The binder covers a two-part surface on a carboxypeptidase-like regulatory domain-containing protein from an unclassified Mucilaginibacter. One part is a largely hydrophobic N-terminal helix, and the other is a patch of strands and loops bearing several lysines and arginines. The binder is a helical miniprotein of 89 residues.

The target sequence is: MTVKTTFKLLALIGCGLFIACKAKKRTPSATLLQGHIYYLSGNQMPGPGRTTGKSRGVKREILIYRPTTSKGTSGQMPLFSQINTKLVARTQSNASGYYQVKLPAGKYSVFIKEENGFFAAEADGEEHLNPVVIPAGHPLTKDFTITLHAAF

The starting design is: SPEESDEEIVLKIAKIILRLVALIRDDDADYDDIENTYNDLKDEAKKLKSKLIKKAVALVFRQLVAVFEAYGYMSFGEDLREFIEEQLQ

Co-folded model of the target and the binder:
């Protein structure tokens, strides 16, 4: 293949990409989602003079799915074996637990990867697991706490 | 060691882009298939030697960023924008 033919090929690919982009009507806005992943262990039951159990930042993989109810999963809260909805992004927290990811505006379900599954301990009034609603325009801060080994 | 020409690398890049766009446009596509195909694209692009060809590929990749973002794959779009600046400028 010659150099001239190579540039012609790149031009054709570029035109095809331009057409593919224009065929899509939606223009998603992107918002920064950020926060910390904490790990909580020990006795969390209320009592006189009790110090709450200590939470610490941890390094974990964070998996972001389209809105997911229990029907879209295998296993049960708080540790699911399989998530059957669409994965749309993944990221990893650092050693202090900080994570960040950009997402289109919309609703998502966030799972934290544990050794034996996908952690989600909350649901909203629509029964969506670990829900996050990404607004247009402003960074959103959302923390998640892993409570698998916390006593309540 | 065997040297792959930039023209041969561009042909591979073109084939990977076609597959990647098909996956991006498929509502049922597996995220891992998109990610693996995207990583293959970056691995081929790292092999490019000619500055002129790198600039031409960078223009194509900027259009691919727009395709990623139009379909809601913002993390891939951001990563590709960064790759262009670091590897193809």
């Amino acid at each position: 293949m010659t150099v001239k033919t190579t540039f012609k090929l790149l031009a054709l690919i570029g035109c095809g990409l331009f057409i593919a982009c224009k065929a899509k009507k939606r223009t998603p806005s992107a918002t920064l989602l950020q926060g910390h992943i904490y790990y909580l262990s020990g006795n969390q039951m209320p009592g006189p003079g009790r110090t709450t159990g200590k939470s610490r930042g941890v390094k974990r993989e964070i998996l972001i799915y389209r809105p997911t109810t229990s029907k879209g999963t295998s296993g049960q809260m708080p540790l699911f074996s399989q998530i059957n909805t669409k994965l749309v992004a993944r990221t990893q927290s650092n050693a202090s637990g900080y994570y960040q990811v950009k997402l289109p505006a919309g609703k998502y379900s966030v799972f934290i990867k544990e050794e034996n599954g996908f952690f989600a301990a909350e649901a909203d009034g629509e029964e969506h697991l670990n829900p996050v609603v990404i607004p247009a325009g402003h960074p959103l801060t959302k923390d998640f706490t892993i409570t698998l080994h916390a006593a309540f | 060691s065997p040297e792959e020409s930039d023209e041969e690398i561009v042909l591979k890049i073109a084939k990977i882009i076609l597959r990647l766009v098909a996956l991006i446009r498929d509502d049922d596509a597996d995220y891992d298939d998109i990610e693996n195909t995207y990583n293959d694209l970056k691995d081929e692009a790292k092999k490019l030697k000619s500055k002129l060809i790198k600039k031409a590929v960078a223009l194509v990749f900027r259009q691919l960023v727009a395709v990623f973002e139009a379909y809601g794959y913002m993390s891939f779009g951001e990563d590709l924008r960064e790759f262009i600046e670091e590897q193809l400028q």

At the outset, the binder's first and third helices hold the target helix along Thr6, Phe7, Leu10, Ile13 and Leu17. Its second helix lies against the target's Leu87 to Arg90, and its fourth reaches Pro28 and Lys102. All structures and effects on binding described here are inferred by computation, not observed. Each candidate is compared with the working design, the best one so far, which is initially the starting design.

The first candidate is Y71Q. The binder's Tyr71, in the third helix, rests against the target's Lys24. The modelled interaction gets much weaker, and no reliable binding arrangement emerges. An aromatic ring offers a broad face to the aliphatic stem of a lysine, and flexible, polar glutamine is probably a poor replacement.

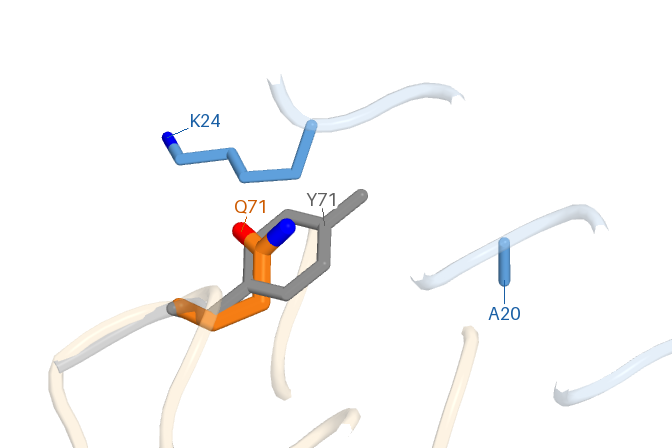
Y71Q overlaid on the earlier pose near the target's Ala20 and Lys24, with the old side chain gray, the new one orange and target residues blue. In every panel, a dashed line is a polar contact in that particular model; the description keeps to bonds found in a majority of the models.

E35D/A66G alters two marginal contacts: Glu35 in the binder's second helix grazes the target's Arg90, and Ala66 in the third grazes Cys21. The pair is predicted to be strongly deleterious, leaving the binder without a dependable placement. Aspartate and glycine both favor helices less than the residues they replace, so the cost may lie in the binder's fold, though this candidate cannot apportion it.

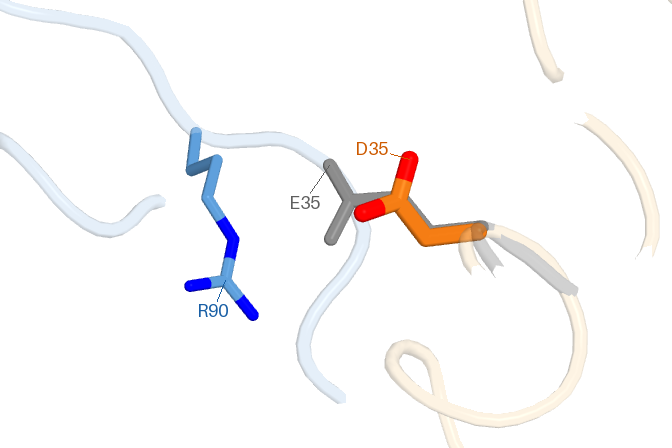
E35D overlaid on the earlier pose beside the target's Arg90.

E35D on its own shortens the acid beside the target's Arg90 by one methylene. The modelled interaction gets weaker. The binder shifts, with Asp35 forming a salt bridge to the target's Lys86 and Asp32 one to Arg66. The binder's Asp27 loses its backbone hydrogen bond to Lys86, and its Tyr31 trades Leu87 and Ala89 for Arg66 and Pro104. The new ion pairs apparently do not repay the disturbance. Since the double substitution fares worse still, A66G probably adds a cost of its own there.

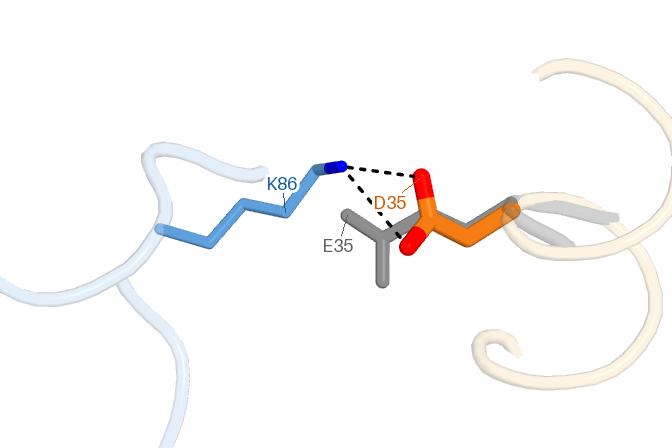
E35D and the target's Lys86, with the old binder overlaid on the new pose.

A14K/A56L enlarges two alanines facing the target helix. Ala14, in the binder's first helix, sits against Leu9 and Ile13, and Ala56, in the third, against Phe7. The predicted effect is severely deleterious, and the model cannot settle on a complex. Alanine lets helices approach closely, so either larger side chain could push them apart, and lysine also brings a charge to a greasy surface.

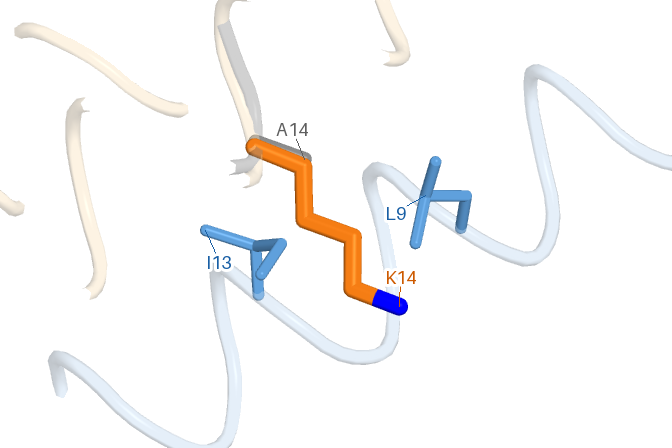
A14K overlaid on the earlier pose near the target's Leu9 and Ile13.

In V60T/S75A, the third-helix Val60 contacts the target's Leu10, while Ser75 in the fourth helix only brushes Ala89, Val101 and Lys102. This candidate is predicted to be deleterious. Thr60 touches Leu10 and Ile13, and Ala75 stays peripheral, near Val88 and Ala89. The pose moves much as it does with E35D, again costing the binder's Asp27 its bond to Lys86. A hydroxyl among hydrophobic side chains is a plausible culprit, but the two substitutions are not separated.

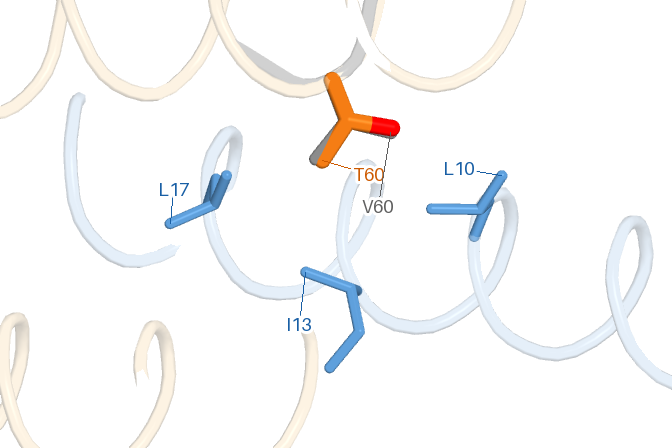
V60T near the target's Leu10, Ile13 and Leu17, with the old binder overlaid on the new pose.

A14P returns to the alanine lying against the target's Leu9 and Ile13. Here the modelled interaction becomes far weaker, with no trustworthy pose. Proline lacks the amide hydrogen that a helix needs, and it probably distorts the first helix just where it meets the target.

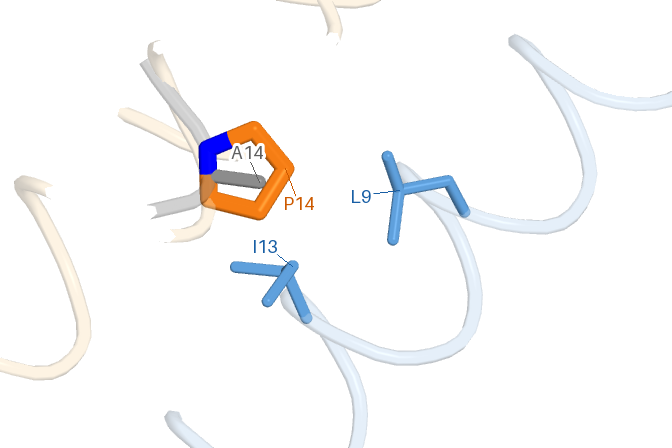
A14P overlaid on the earlier pose near the target's Leu9 and Ile13.

I53M/Y71N changes both ends of the binder's third helix, where Ile53 lightly touches the target's Phe7 and Tyr71 leans on Lys24. The combination is predicted to be highly deleterious, and the binder finds no convincing position. Trading the ring for an amide echoes Y71Q and could be explanation enough, although Met53 may contribute.

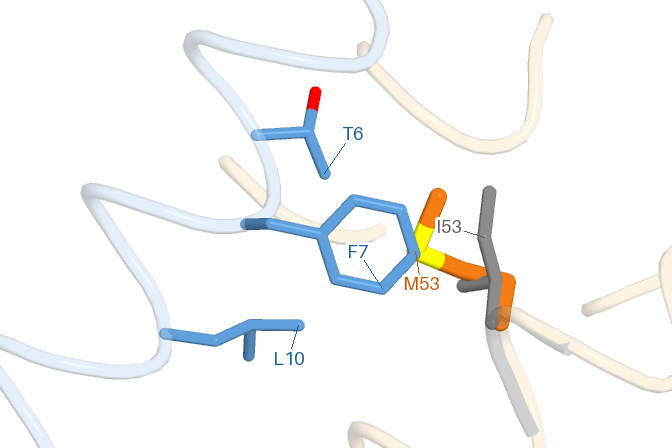
I53M overlaid on the earlier pose near the target's Thr6, Phe7 and Leu10.

V67Y puts an aromatic ring in place of a third-helix valine that nestles against the target's Leu17 and Cys21. The modelled interaction weakens sharply, and the docking becomes uncertain. A space between helices that suits valine is probably too shallow for tyrosine.

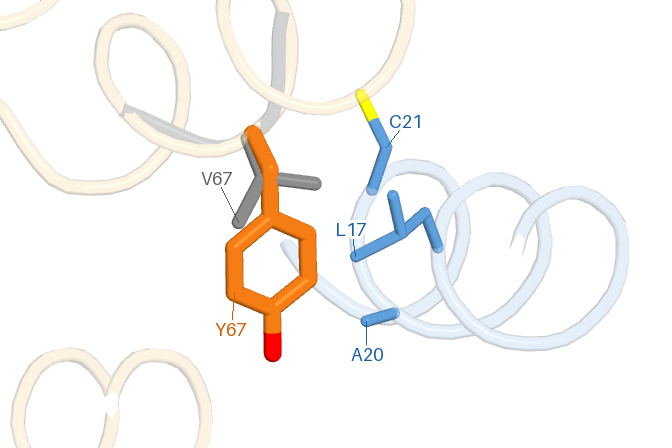
V67Y overlaid on the earlier pose near the target's Leu17, Ala20 and Cys21.

V10L/V21I adds one carbon to each of two valines in the binder's first helix. Val10 lies against the target's Thr6 and Leu10, and Val21 just reaches Leu17 and Ala20. Together they are predicted to be very deleterious, yielding no well-defined complex. Both sites stay hydrophobic, so shape is the likelier problem, at one position or both.

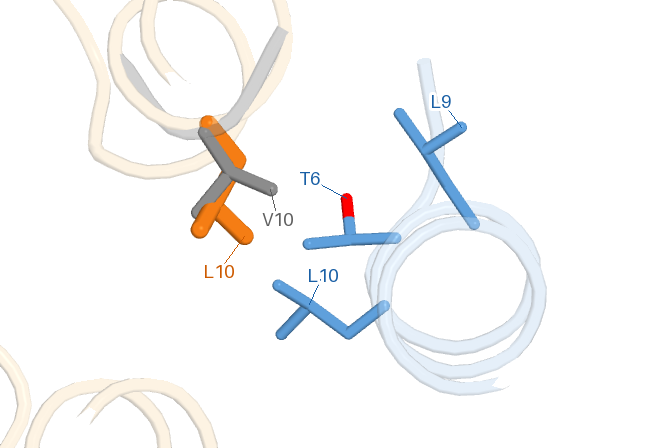
V10L overlaid on the earlier pose near the target's Thr6, Leu9 and Leu10.

Y31L replaces the second-helix tyrosine that spreads across the target's Leu87, Val88, Ala89 and Arg90. The substitution is predicted to be neutral, and the working design is unchanged. The binder does move, however, and Leu31 meets the target's Asn84 instead. Binder Asp27 swaps its backbone bond to Lys86 for a salt bridge, Asp32 leaves Arg90 for Lys71, and Gly72 gains a backbone hydrogen bond with Leu87. These contacts seem to compensate in a different pose, which says little for leucine in the original site.

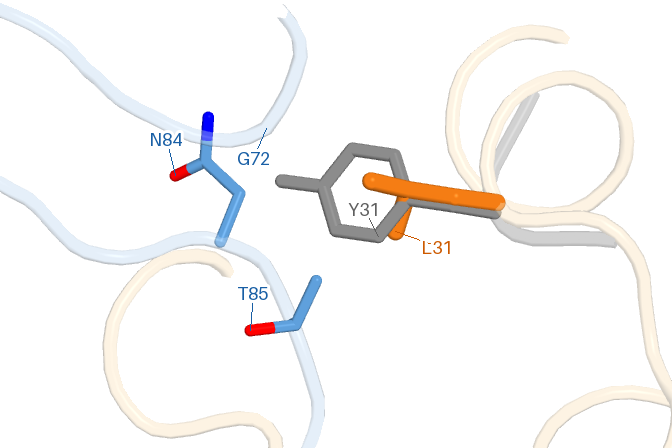
Y31L near the target's Gly72, Asn84 and Thr85, with the old binder overlaid on the new pose.

K46E/M74D introduces two acids. The binder's Lys46 has no persistent contact with the target, whereas Met74, in the fourth helix, sits among Pro28, Ala30, Lys102 and Pro104. With these, the modelled interaction gets weaker. Neither new residue holds a steady contact, and the shifted binder loses Asp27's bond to Lys86 and part of Tyr31's footprint. The vacated site around position 74 is the likelier cause, though an indirect effect of Glu46 cannot be excluded.

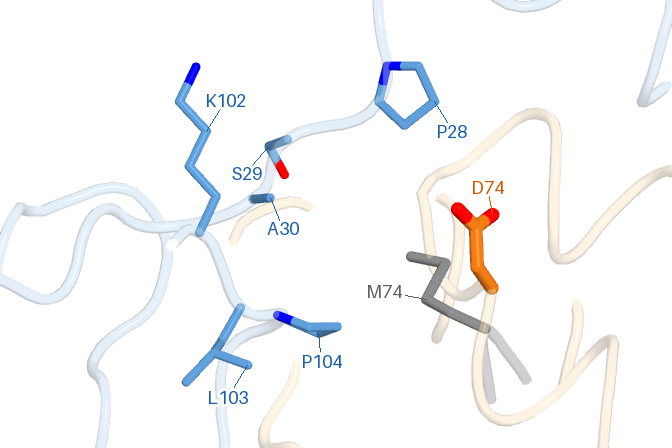
M74D with the target's Pro28, Ser29, Ala30, Lys102, Leu103 and Pro104.

Y71R exchanges the ring beside the target's Lys24 for a long, basic side chain. It is predicted to be markedly deleterious, and no credible pose results. Repulsion from the lysine may play a part, but the uncharged amides also do badly here, so loss of the ring is the common thread.

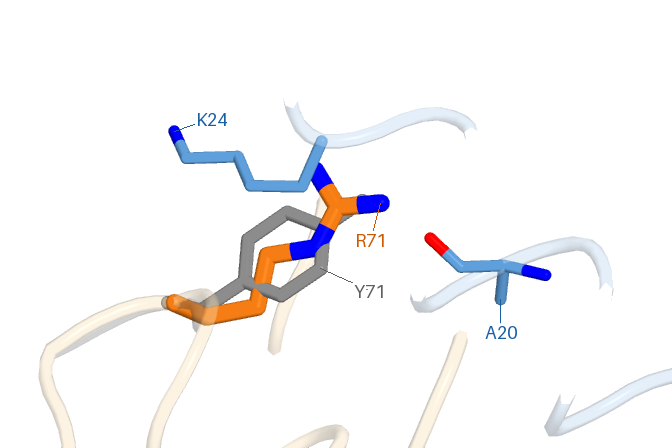
Y71R overlaid on the earlier pose near the target's Ala20 and Lys24.

E78D shortens a fourth-helix glutamate that makes only glancing contact with the target's Lys102. The change is predicted to be beneficial, and this candidate becomes the working design. Asp78 forms a salt bridge with Lys102, presumably because the shorter side chain holds its carboxylate in a better place. The same exchange is unfavorable at position 35, so the choice of acid appears to depend on local geometry.

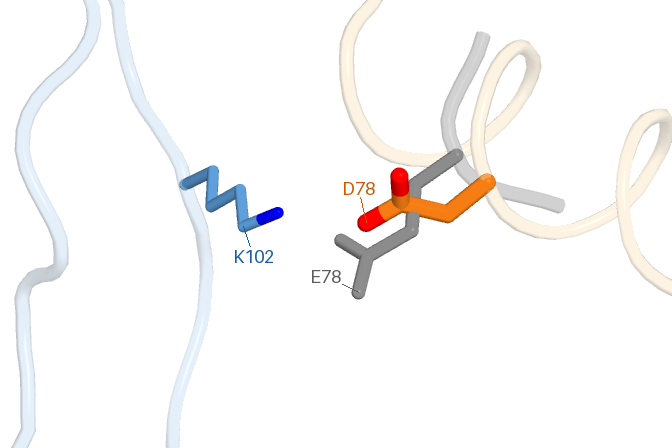
E78D beside the target's Lys102.

Y71F/M74Y removes the hydroxyl from the ring against the target's Lys24 and replaces the methionine that now touches Pro28, Ala30 and Lys102. The modelled interaction gets stronger, and both substitutions join E78D in the working design. Phe71 keeps the Lys24 contact. Tyr74 hydrogen-bonds to the backbone of the target's Pro28 and lies against Ala30, Lys102, Leu103 and Pro104. That wider footprint may account for the gain, but neither substitution is tested alone.

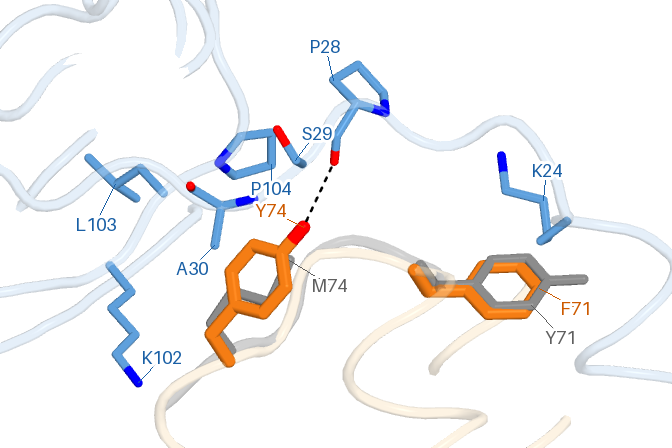
Y71F/M74Y with the target's Lys24, Pro28, Ala30, Lys102, Leu103 and Pro104.

V57I extends a third-helix valine that contacts the target's Leu10. The prediction is deleterious, so valine stays. Ile57 touches the same leucine and gains no new partner. The contacts do not explain the loss, although slight crowding would fit the other enlargements along this helix.

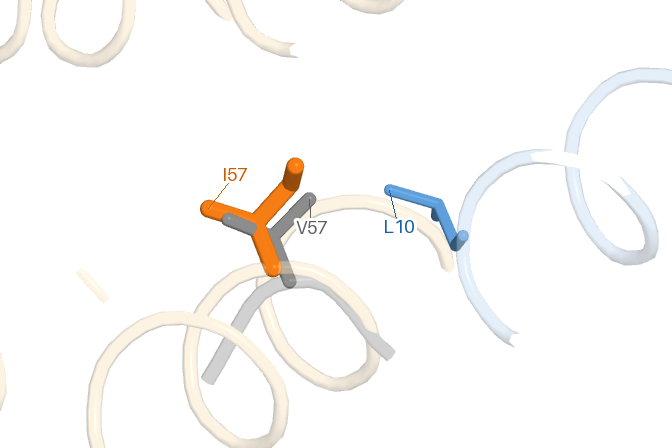
V57I beside the target's Leu10.

E7Q removes the charge from a first-helix glutamate lying against the target's Met1, Val3 and Thr6. The modelled interaction is essentially unchanged, and the substitution is not carried forward. Gln7 retains only the Met1 contact, suggesting that neither the charge nor the other two contacts matter much at this edge.

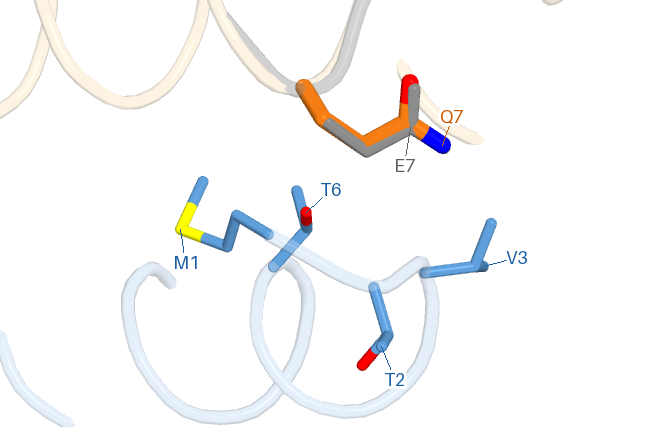
E7Q near the target's Met1, Thr2, Val3 and Thr6.

Y31M revisits the tyrosine covering the target's Leu87 to Arg90. This is predicted to be strongly deleterious, and the working design keeps Tyr31. Met31 reaches only Leu87 and Val88, and the binder's Ala29 loses a backbone hydrogen bond to Lys86. In this pose the ring seems necessary to cover the strand. The earlier leucine, tried in the starting design, may escape the penalty because that binder settles differently.

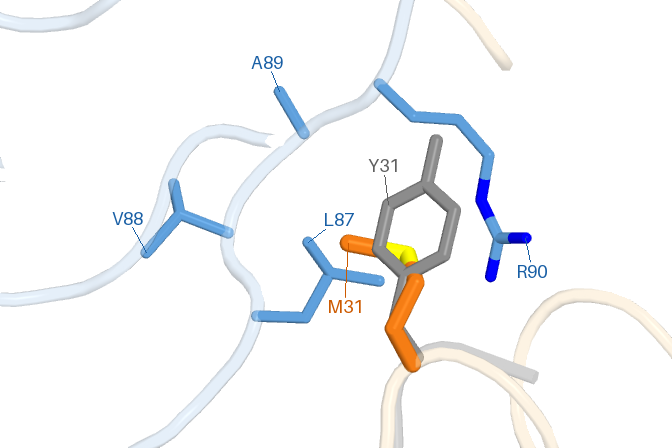
Y31M against the target's Leu87, Val88, Ala89 and Arg90.

Y74F deletes the hydroxyl that bonds to the backbone of the target's Pro28, leaving the ring that contacts Ala30, Lys102, Leu103 and Pro104. The modelled interaction gets stronger, and Phe74 enters the working design. It keeps those four contacts and also fits against Pro28 and Ser29. The hydrogen bond is evidently dispensable, perhaps because it does not repay the cost of stripping water from the hydroxyl, or because the plain ring seats more snugly.

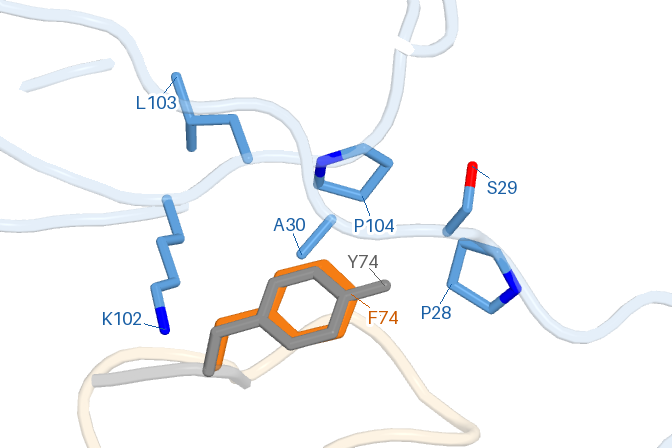
Y74F among the target's Pro28, Ser29, Ala30, Lys102, Leu103 and Pro104.

The best design overall is Y71F/M74F/E78D, which is predicted to bind far better than the starting design, with a confidently modelled interface.

Its sequence is: SPEESDEEIVLKIAKIILRLVALIRDDDADYDDIENTYNDLKDEAKKLKSKLIKKAVALVFRQLVAVFEAFGYFSFGDDLREFIEEQLQ

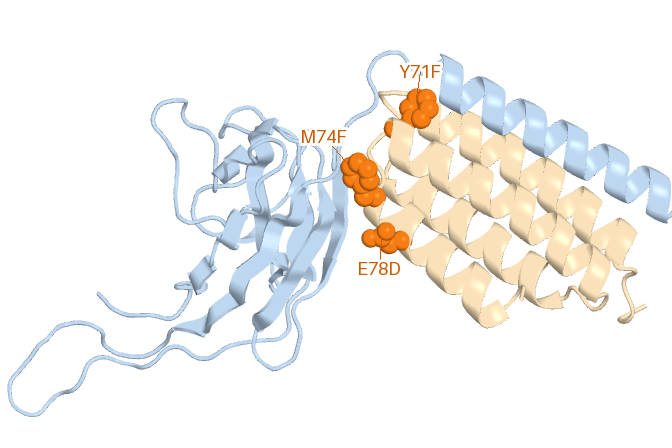
The final complex, with the target pale blue, the binder pale orange and the side chains that differ from the start as orange spheres.

Against the target's N-terminal helix, the predictions favor compact hydrophobic side chains: Val10, Ala14, Ala56, Val57, Val60 and Val67 on the binder, supported by Ile17, Leu18, Leu52 and Leu64. Added bulk, polarity or a helix-breaking residue on this face is disfavored, although several of these positions are tested only in pairs. Position 7, at the edge, accepts either an acid or an amide.

Beyond that helix, the predictions favor three aromatic rings on the binder: Tyr31 across the target's Leu87 to Arg90, a ring at 71 against Lys24, and Phe74 between Pro28 and Pro104. Amides or arginine at 71, methionine at 31 and probably an acid at 74 are best avoided. Around the rings, the favored design pairs its acids with the target's basic residues, Asp27 with Arg66, Asp32 and Glu35 with Arg90, and Asp78 with Lys102, while the loop at Asp27 and Ala29 makes backbone hydrogen bonds to Lys86. Length matters as well as charge, with the predictions preferring glutamate at 35 and aspartate at 78.